# Fitting a minibinder to a strand edge and helix face of ArgK

A β-strand edge beside a hydrophobic helix face poses two chemical problems at once. The strand offers backbone hydrogen bonds that require precise alignment, while the aromatic and aliphatic side chains next to it call for a complementary surface. This site belonged to a target annotated as putative periplasmic protein kinase ArgK and related GTPases of the G3E family. All structures and outcomes below came from a structure prediction model, and real binding may differ.

Target sequence: MINAATLEDTVRRLRLGERATLARAMTLVESSHPRHQPLSTQLLDAIMPFTGNALRLGITGTPGAGKSTFLEAFGMLLIRHGLRVAVIAVDPSSPVSGGSILGDKTRMTELSRAESAFIRPVPSSGHLGGASQRARELMLLCEAAGFDVVIVETVGVGQSETEVAGMVDCFISLQIAGGGDDLQGIKKV

Starting 64-residue minibinder: MRRERRERRRIRVRRSGNGKGEFDDPIELLRPNLKELLKSKNVTINIRIDEDFVELEFISREKQ

This is the structural model for those sequences.
């Protein structure tokens, strides 16, 4: 349980990379209950000195562009280079955020099993502004927890994309000119 | 002048045209640029995939 008496211990455990503490902190920050807001603000304020050292990365793309396939492959590339990777999935159609794709174990299985990876879906039922603010706060927690790369996966349209682009150091946009088969067998020339 | 400077780099490779879709080609193009990517700020990477090519466009900006 996180409360004012345990806040310093929470921050210490968070910085040590304790996953249970990170998950509880995220639950507190995600809460819309008025009773939780002061503590959430205190927690975010307390971790701010330990943020800013990770690469903040946004990934977006047109529907059917293969974001989840790309994210799996890119995330594993980062893991193989010895980096700790956190993924915050804001897109409601994303394999990590809920909906029909989350049940597909083959798409994200390797990344989700990696000890150096952490994947957190963010429920978004059309409140993109609120979901973007939430993603910002979750990114800060991940940075304080020692992740080297923090990835926000989003729907590639409108205001949500613009808001995410303002939160990140690097933004990756995936675009397909044709159908779902356009990603097949691509080699360098 | 008060304009932000933009630098653009493009990497473009011809698609093999065979087999099922795998996302390996964009990753293979990113692999040699990973070290620079990890140090970068204010970078956009547009990955465009069409019938003939996979293209990565790196757009970087310097802010005043």

In the starting model, binder residues N42, V43, I45, I47 and I49 formed backbone hydrogen bonds along the target segment from D169 to A177. Two binder helices covered the neighbouring surface around target F70, F74 and L77. Each trial changed the current lead, initially this design, and changes were carried forward only if the variant ranked better.

## Trial 1: R15M, E22V, P26E and K41R

Binder K41 formed a salt bridge with target D169, and binder P26 grazed target F70, while R15 and E22 lay in binder loops without stable contacts. With all four replaced, the design ranked far worse and could not be placed reliably on the target. Arginine preserved the charge at position 41, but the responsible change could not be identified.

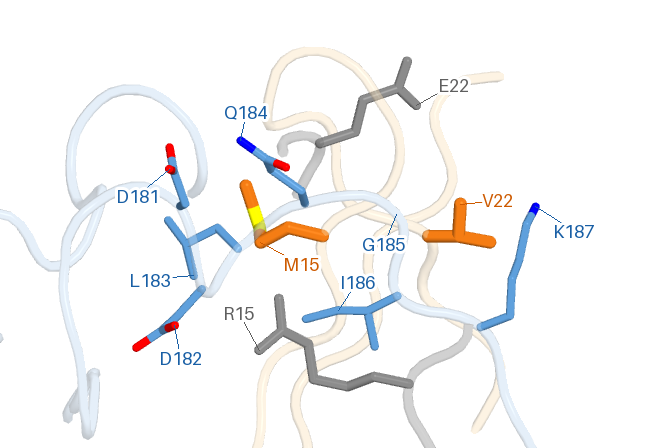
R15M and E22V, overlaid on the earlier pose near target D181 to K187, with old side chains in gray, new ones in orange and target residues in blue. In every panel, a dashed line is a polar contact in that particular model; the text counts only contacts that most of the models share.

## Trial 2: M1L, R14P and I49V

Of these binder residues, only I49 engaged the target, through backbone hydrogen bonds to Q175 and A177. Predicted binding was essentially unchanged, so the lead stood. Valine kept both bonds, presumably because it suits a strand much as isoleucine does. The binder shifted, and its L37 and V43 lost contact with target C170.

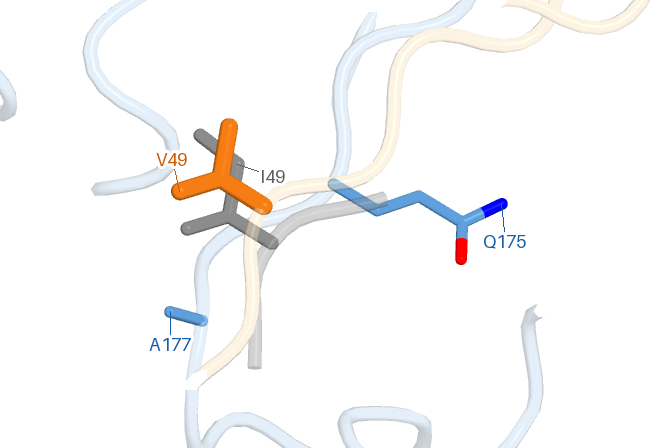
I49V beside target Q175 and A177, with the old binder overlaid on the new pose.

## Trial 3: S16P, D25N, L37G and L38Y

In the binder's second helix, L37 rested against target F74 and C170, and L38 against target L83. Binder S16 and D25 had no consistent partners. The variant ranked far worse, with no dependable binding geometry. Glycine may have destabilized the helix and removed hydrophobic cover, or tyrosine may have been too bulky.

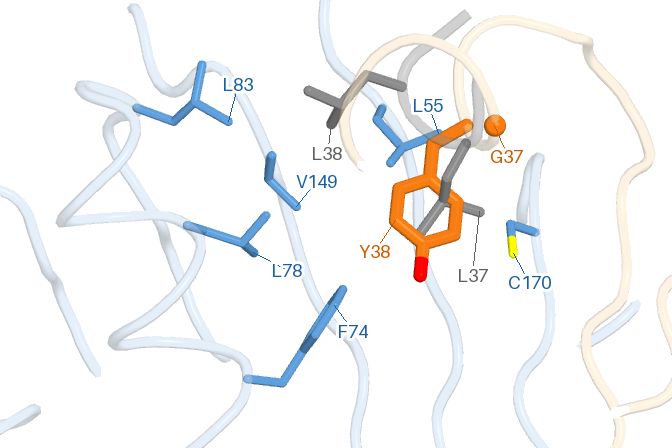
L37G and L38Y, overlaid on the earlier pose near target L55, F74, L83 and C170.

## Trial 4: V13A, S16P, D25K and L34S

Binder L34 sat among target L77, L78 and H81, whereas the other three positions made no lasting contact. Predicted binding became much weaker, and the complex was too uncertain to interpret. A small polar serine probably suited this leucine-rich patch poorly, although the accompanying changes could also have contributed.

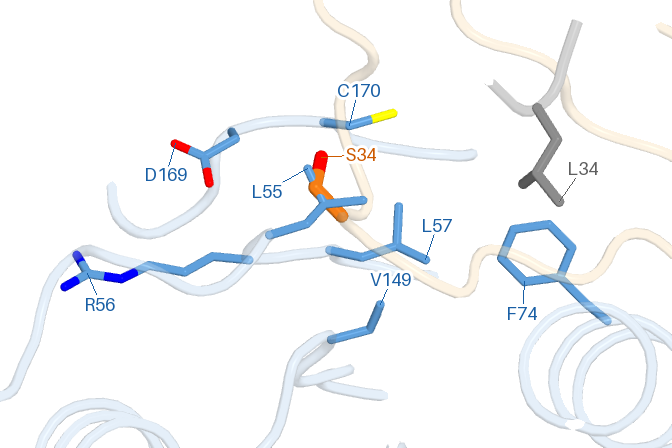
L34S, overlaid on the earlier pose, with target L55, F74, V149 and C170.

## Trial 5: K20H, D25F and T44W

T44, on the binder's pairing strand, lightly touched target F171, and binder K20 and D25 had no stable contacts. Introducing three aromatic rings was predicted to weaken binding greatly and left the binder's placement unresolved. Tryptophan may have crowded the strand pairing, or losing aspartate may have unsettled the first helix.

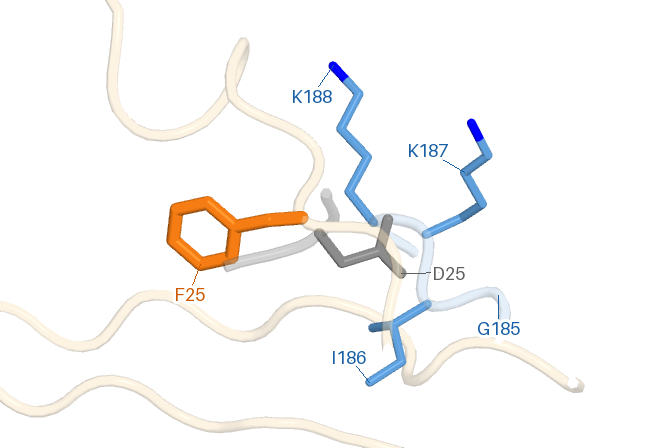
D25F, overlaid on the earlier pose near target G185 to K188.

## Trial 6: V13M and K20I

Neither V13, in the binder's first strand, nor K20, in the following loop, held on to the target. The variant ranked far worse. The new side chains also made no steady contact, but the binder moved and its R31 left target L77. The contacts did little to explain so large a drop, which suggested an effect on the binder's own fold.

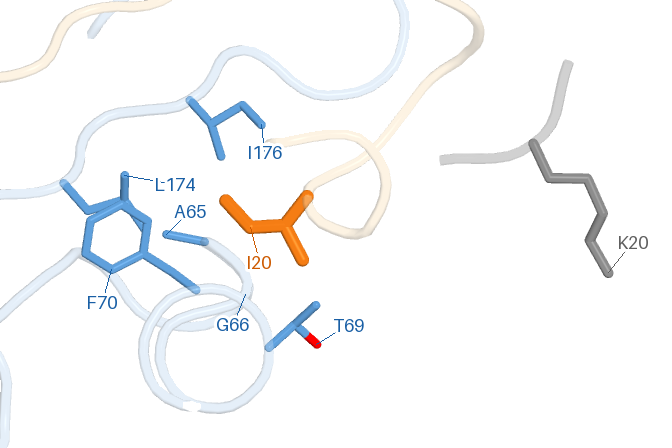
K20I near target G66, F70 and I176, with the old binder overlaid on the new pose.

## Trial 7: V13T and K41A

These changes made binder position 13, outside the interface, more polar and removed the lysine that paired with target D169. Predicted binding fell sharply, and no reliable complex emerged. Loss of the salt bridge was plausible as a cause, but so was disturbance of the binder's first strand.

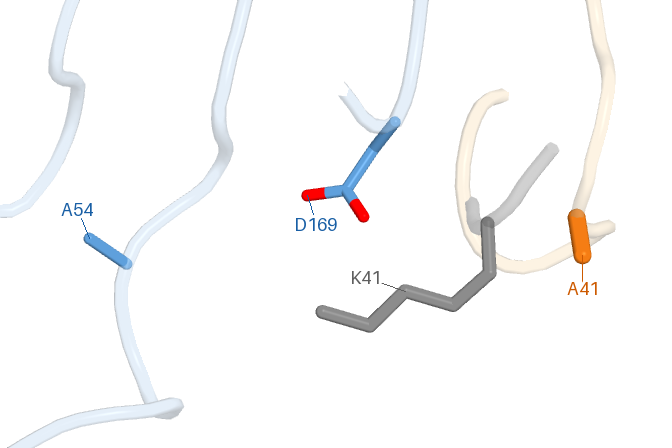
K41A beside target A54 and D169.

## Trial 8: E22A and S40Q

Both changes lay in binder loops, where E22 had no regular partner and S40 skimmed target L55 and D169. The design ranked about level with the current lead and was not adopted. Glutamine touched the same residues just as lightly. Binder F23 gained contact with target G66 while binder L37 and V43 lost target C170, perhaps an even exchange.

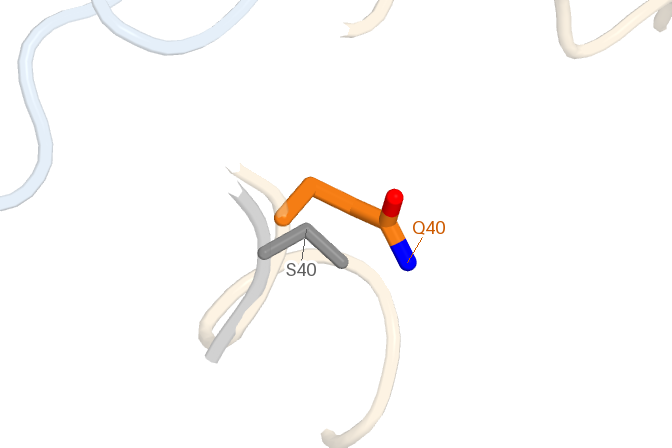
S40Q, with no target residue close enough to be drawn.

## Trial 9: V13D, K20H, F23L and D25I

These four binder residues, spanning the first strand to the first helix, lacked persistent target contacts in the current lead. Their replacement gave much weaker predicted binding and no trustworthy arrangement. Aspartate is a poor strand former and may have disrupted the fold, though its effect was not isolated.

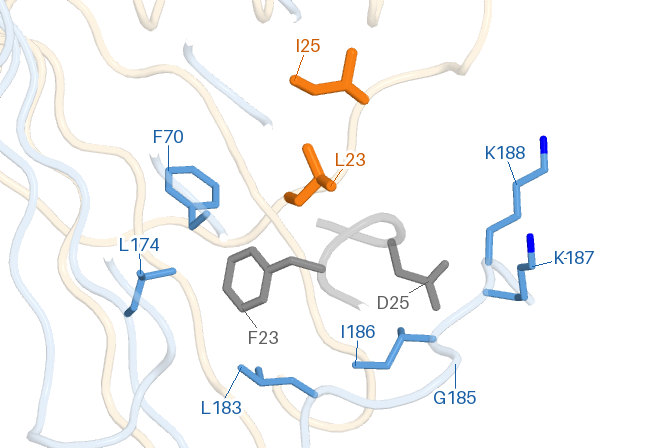
F23L and D25I, overlaid on the earlier pose near target F70, L174, L183 and I186.

## Trial 10: K41Y, N42L, I49V and D50I

These changes flanked the pairing strand. At one end, binder K41 and the N42 backbone engaged target D169. At the other, binder I49 bonded to target Q175 and A177, and binder D50 brushed the latter. The variant ranked far worse and had no well-defined position. Since I49V had been tolerated in trial 2, the likelier cause was exchanging polar loop residues for more hydrophobic ones.

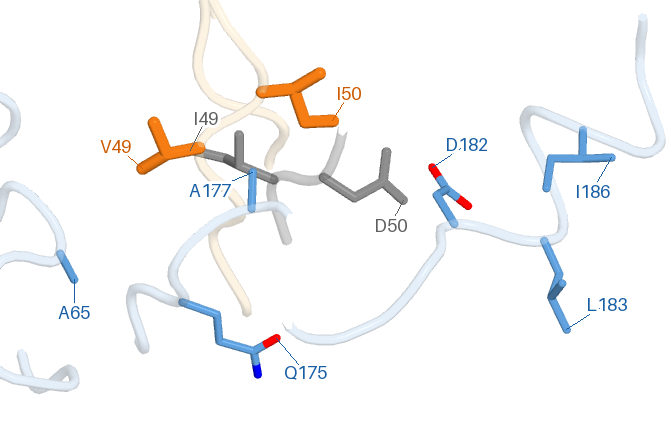
I49V and D50I near target Q175, A177, L183 and I186.

## Trial 11: N33R and S60P

N33 lay between the binder's helices and S60 in its third strand, neither in steady contact with the target. The pair was predicted to strengthen binding, and the variant became the current lead. Neither new residue engaged the target, but the binder shifted and its F23 settled against target G66. Any benefit was therefore probably indirect, through the binder's shape.

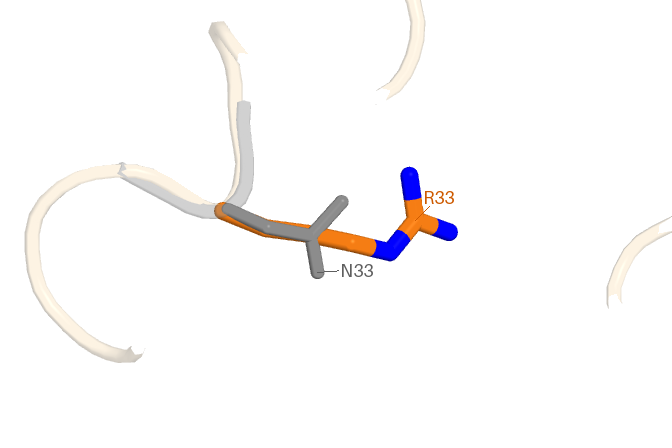
N33R, with no target residue near enough to appear.

## Trial 12: E22I, R31E and S40A

Binder R31 lay against target L77, binder S40 grazed target L55, D169 and C170, and binder E22 remained unengaged. This design ranked better, and all three changes were carried forward. Binder I22 now reached target I176 and L183, while binder E31 kept the L77 contact and hydrogen-bonded to target H81. Alanine retained serine's light contacts, and binder V43 lost target C170. Either the added hydrophobic burial or the new hydrogen bond could have explained the gain.

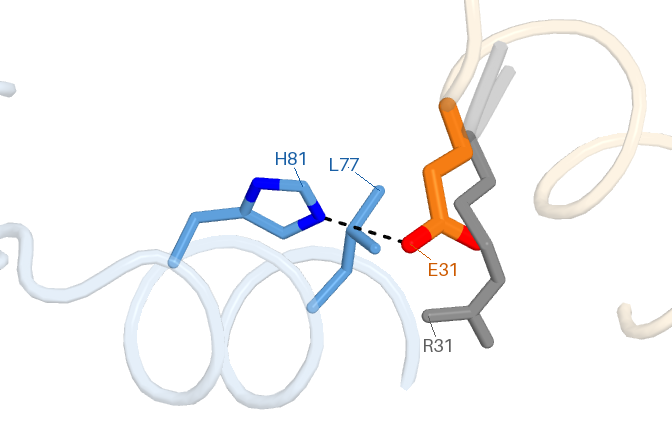
R31E beside target L77 and H81.

## Trial 13: I27F, E31Q, L38M and E51L

Binder I27 contacted target F70, A73, F74 and L77, and binder E31 bonded to target H81. Binder L38 met target L55 and L83, and binder E51 met target I186. Predicted binding was weaker, so the changes were discarded.

F27 kept the same partners, Q31 lost the hydrogen bond, M38 additionally reached target D148 and V149, and L51 moved to target L83's distant counterpart in the loop region, L183. Binder F23 and L30 lost target G66 and F70 respectively, and binder L37 traded target F74 for L55. The larger ring may have displaced the helices, and glutamine may have suited the histidine less well.

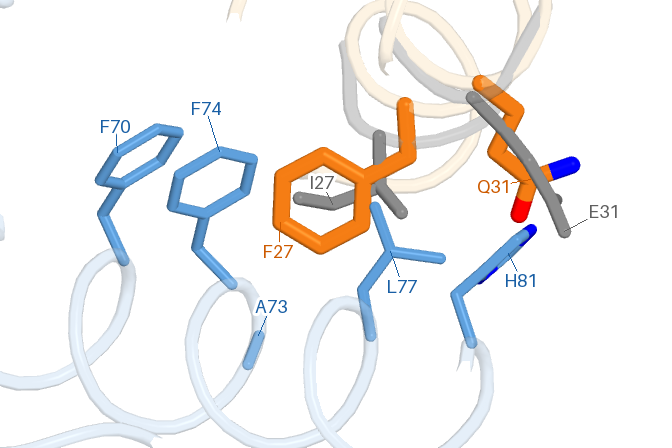
I27F and E31Q against target F70, A73, F74, L77 and H81.

## Trial 14: G17M, L37S and A40K

Binder L37 covered target F74 and C170, binder A40 lightly met target L55, D169 and C170, and binder G17 had no stable contact. The variant ranked far worse. None of the new residues held a target contact, binder L38 left target L83, and the salt bridge from binder K41 to target D169 broke. As with glycine in trial 3, removing hydrophobic bulk at position 37 may have loosened this region.

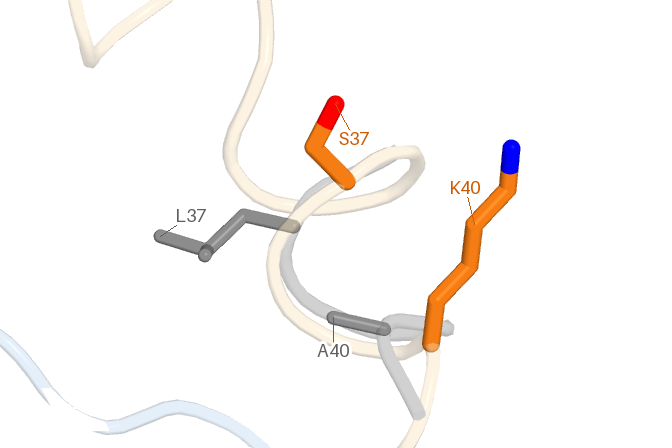
L37S and A40K, with the old binder overlaid on the new pose and no target residue close enough to draw.

## Trial 15: L37I, K39R, N46T and K63L

Binder L37 again began against target F74 and C170, while binder N46 grazed target S173 and Q175. Neither lysine had a lasting target contact. Predicted binding was stronger, and the changes were kept. Binder T46 now packed against target Q175, and binder T44 and A40 gained contacts with target F171 and C170 respectively. Binder I37 only brushed target L55, and binder I27 lost target F70. Threonine's preference for strands may have firmed the pairing enough to outweigh these losses.

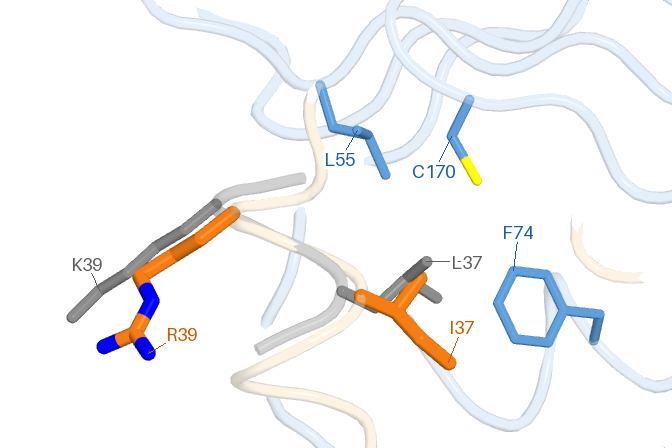
L37I and K39R near target L55, F74 and C170.

## The final design and what the predictions favor

The best design came from trial 15 and carried E22I, R31E, N33R, L37I, K39R, S40A, N46T, S60P and K63L. It ranked far better than the start, with a confidently predicted interface.

Final sequence: MRRERRERRRIRVRRSGNGKGIFDDPIELLEPRLKEILRAKNVTITIRIDEDFVELEFIPRELQ

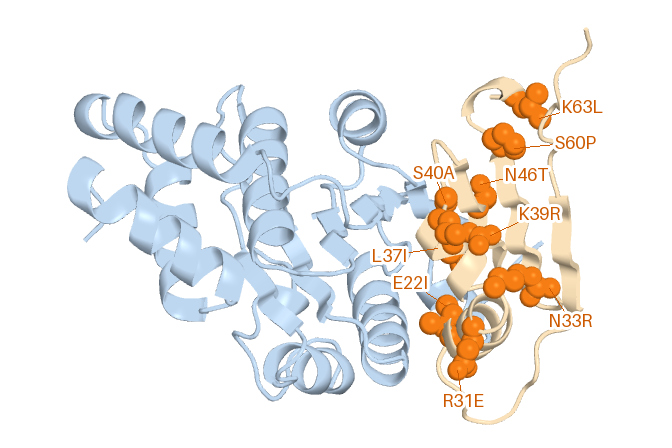
The final complex, with the target in pale blue, the binder in pale orange and side chains that differ from the start as orange spheres.

The predictions favored backbone pairing of binder residues 42 to 49 with target D169 to A177, supported by β-branched side chains. Binder I45 and I47 covered target C170, I172 and L174, while binder T44 and T46 met target F171 and Q175. Around the target helix, they favored hydrophobic binder residues F23, I27, L30, L34 and L38, with E31 supplying a hydrogen bond to target H81.

Because changes always came in groups, the cautions remained inferences. The predictions disfavored serine at binder position 34, glycine or serine at 37, and hydrophobic replacements in the loops flanking the pairing strand. Enlarging positions 27 or 38 also accompanied poorer rankings. Every variant that altered binder V13, K20, D25 or K41 ranked far worse, although none of these was a main contact in the final interface, so the predictions favored leaving them intact.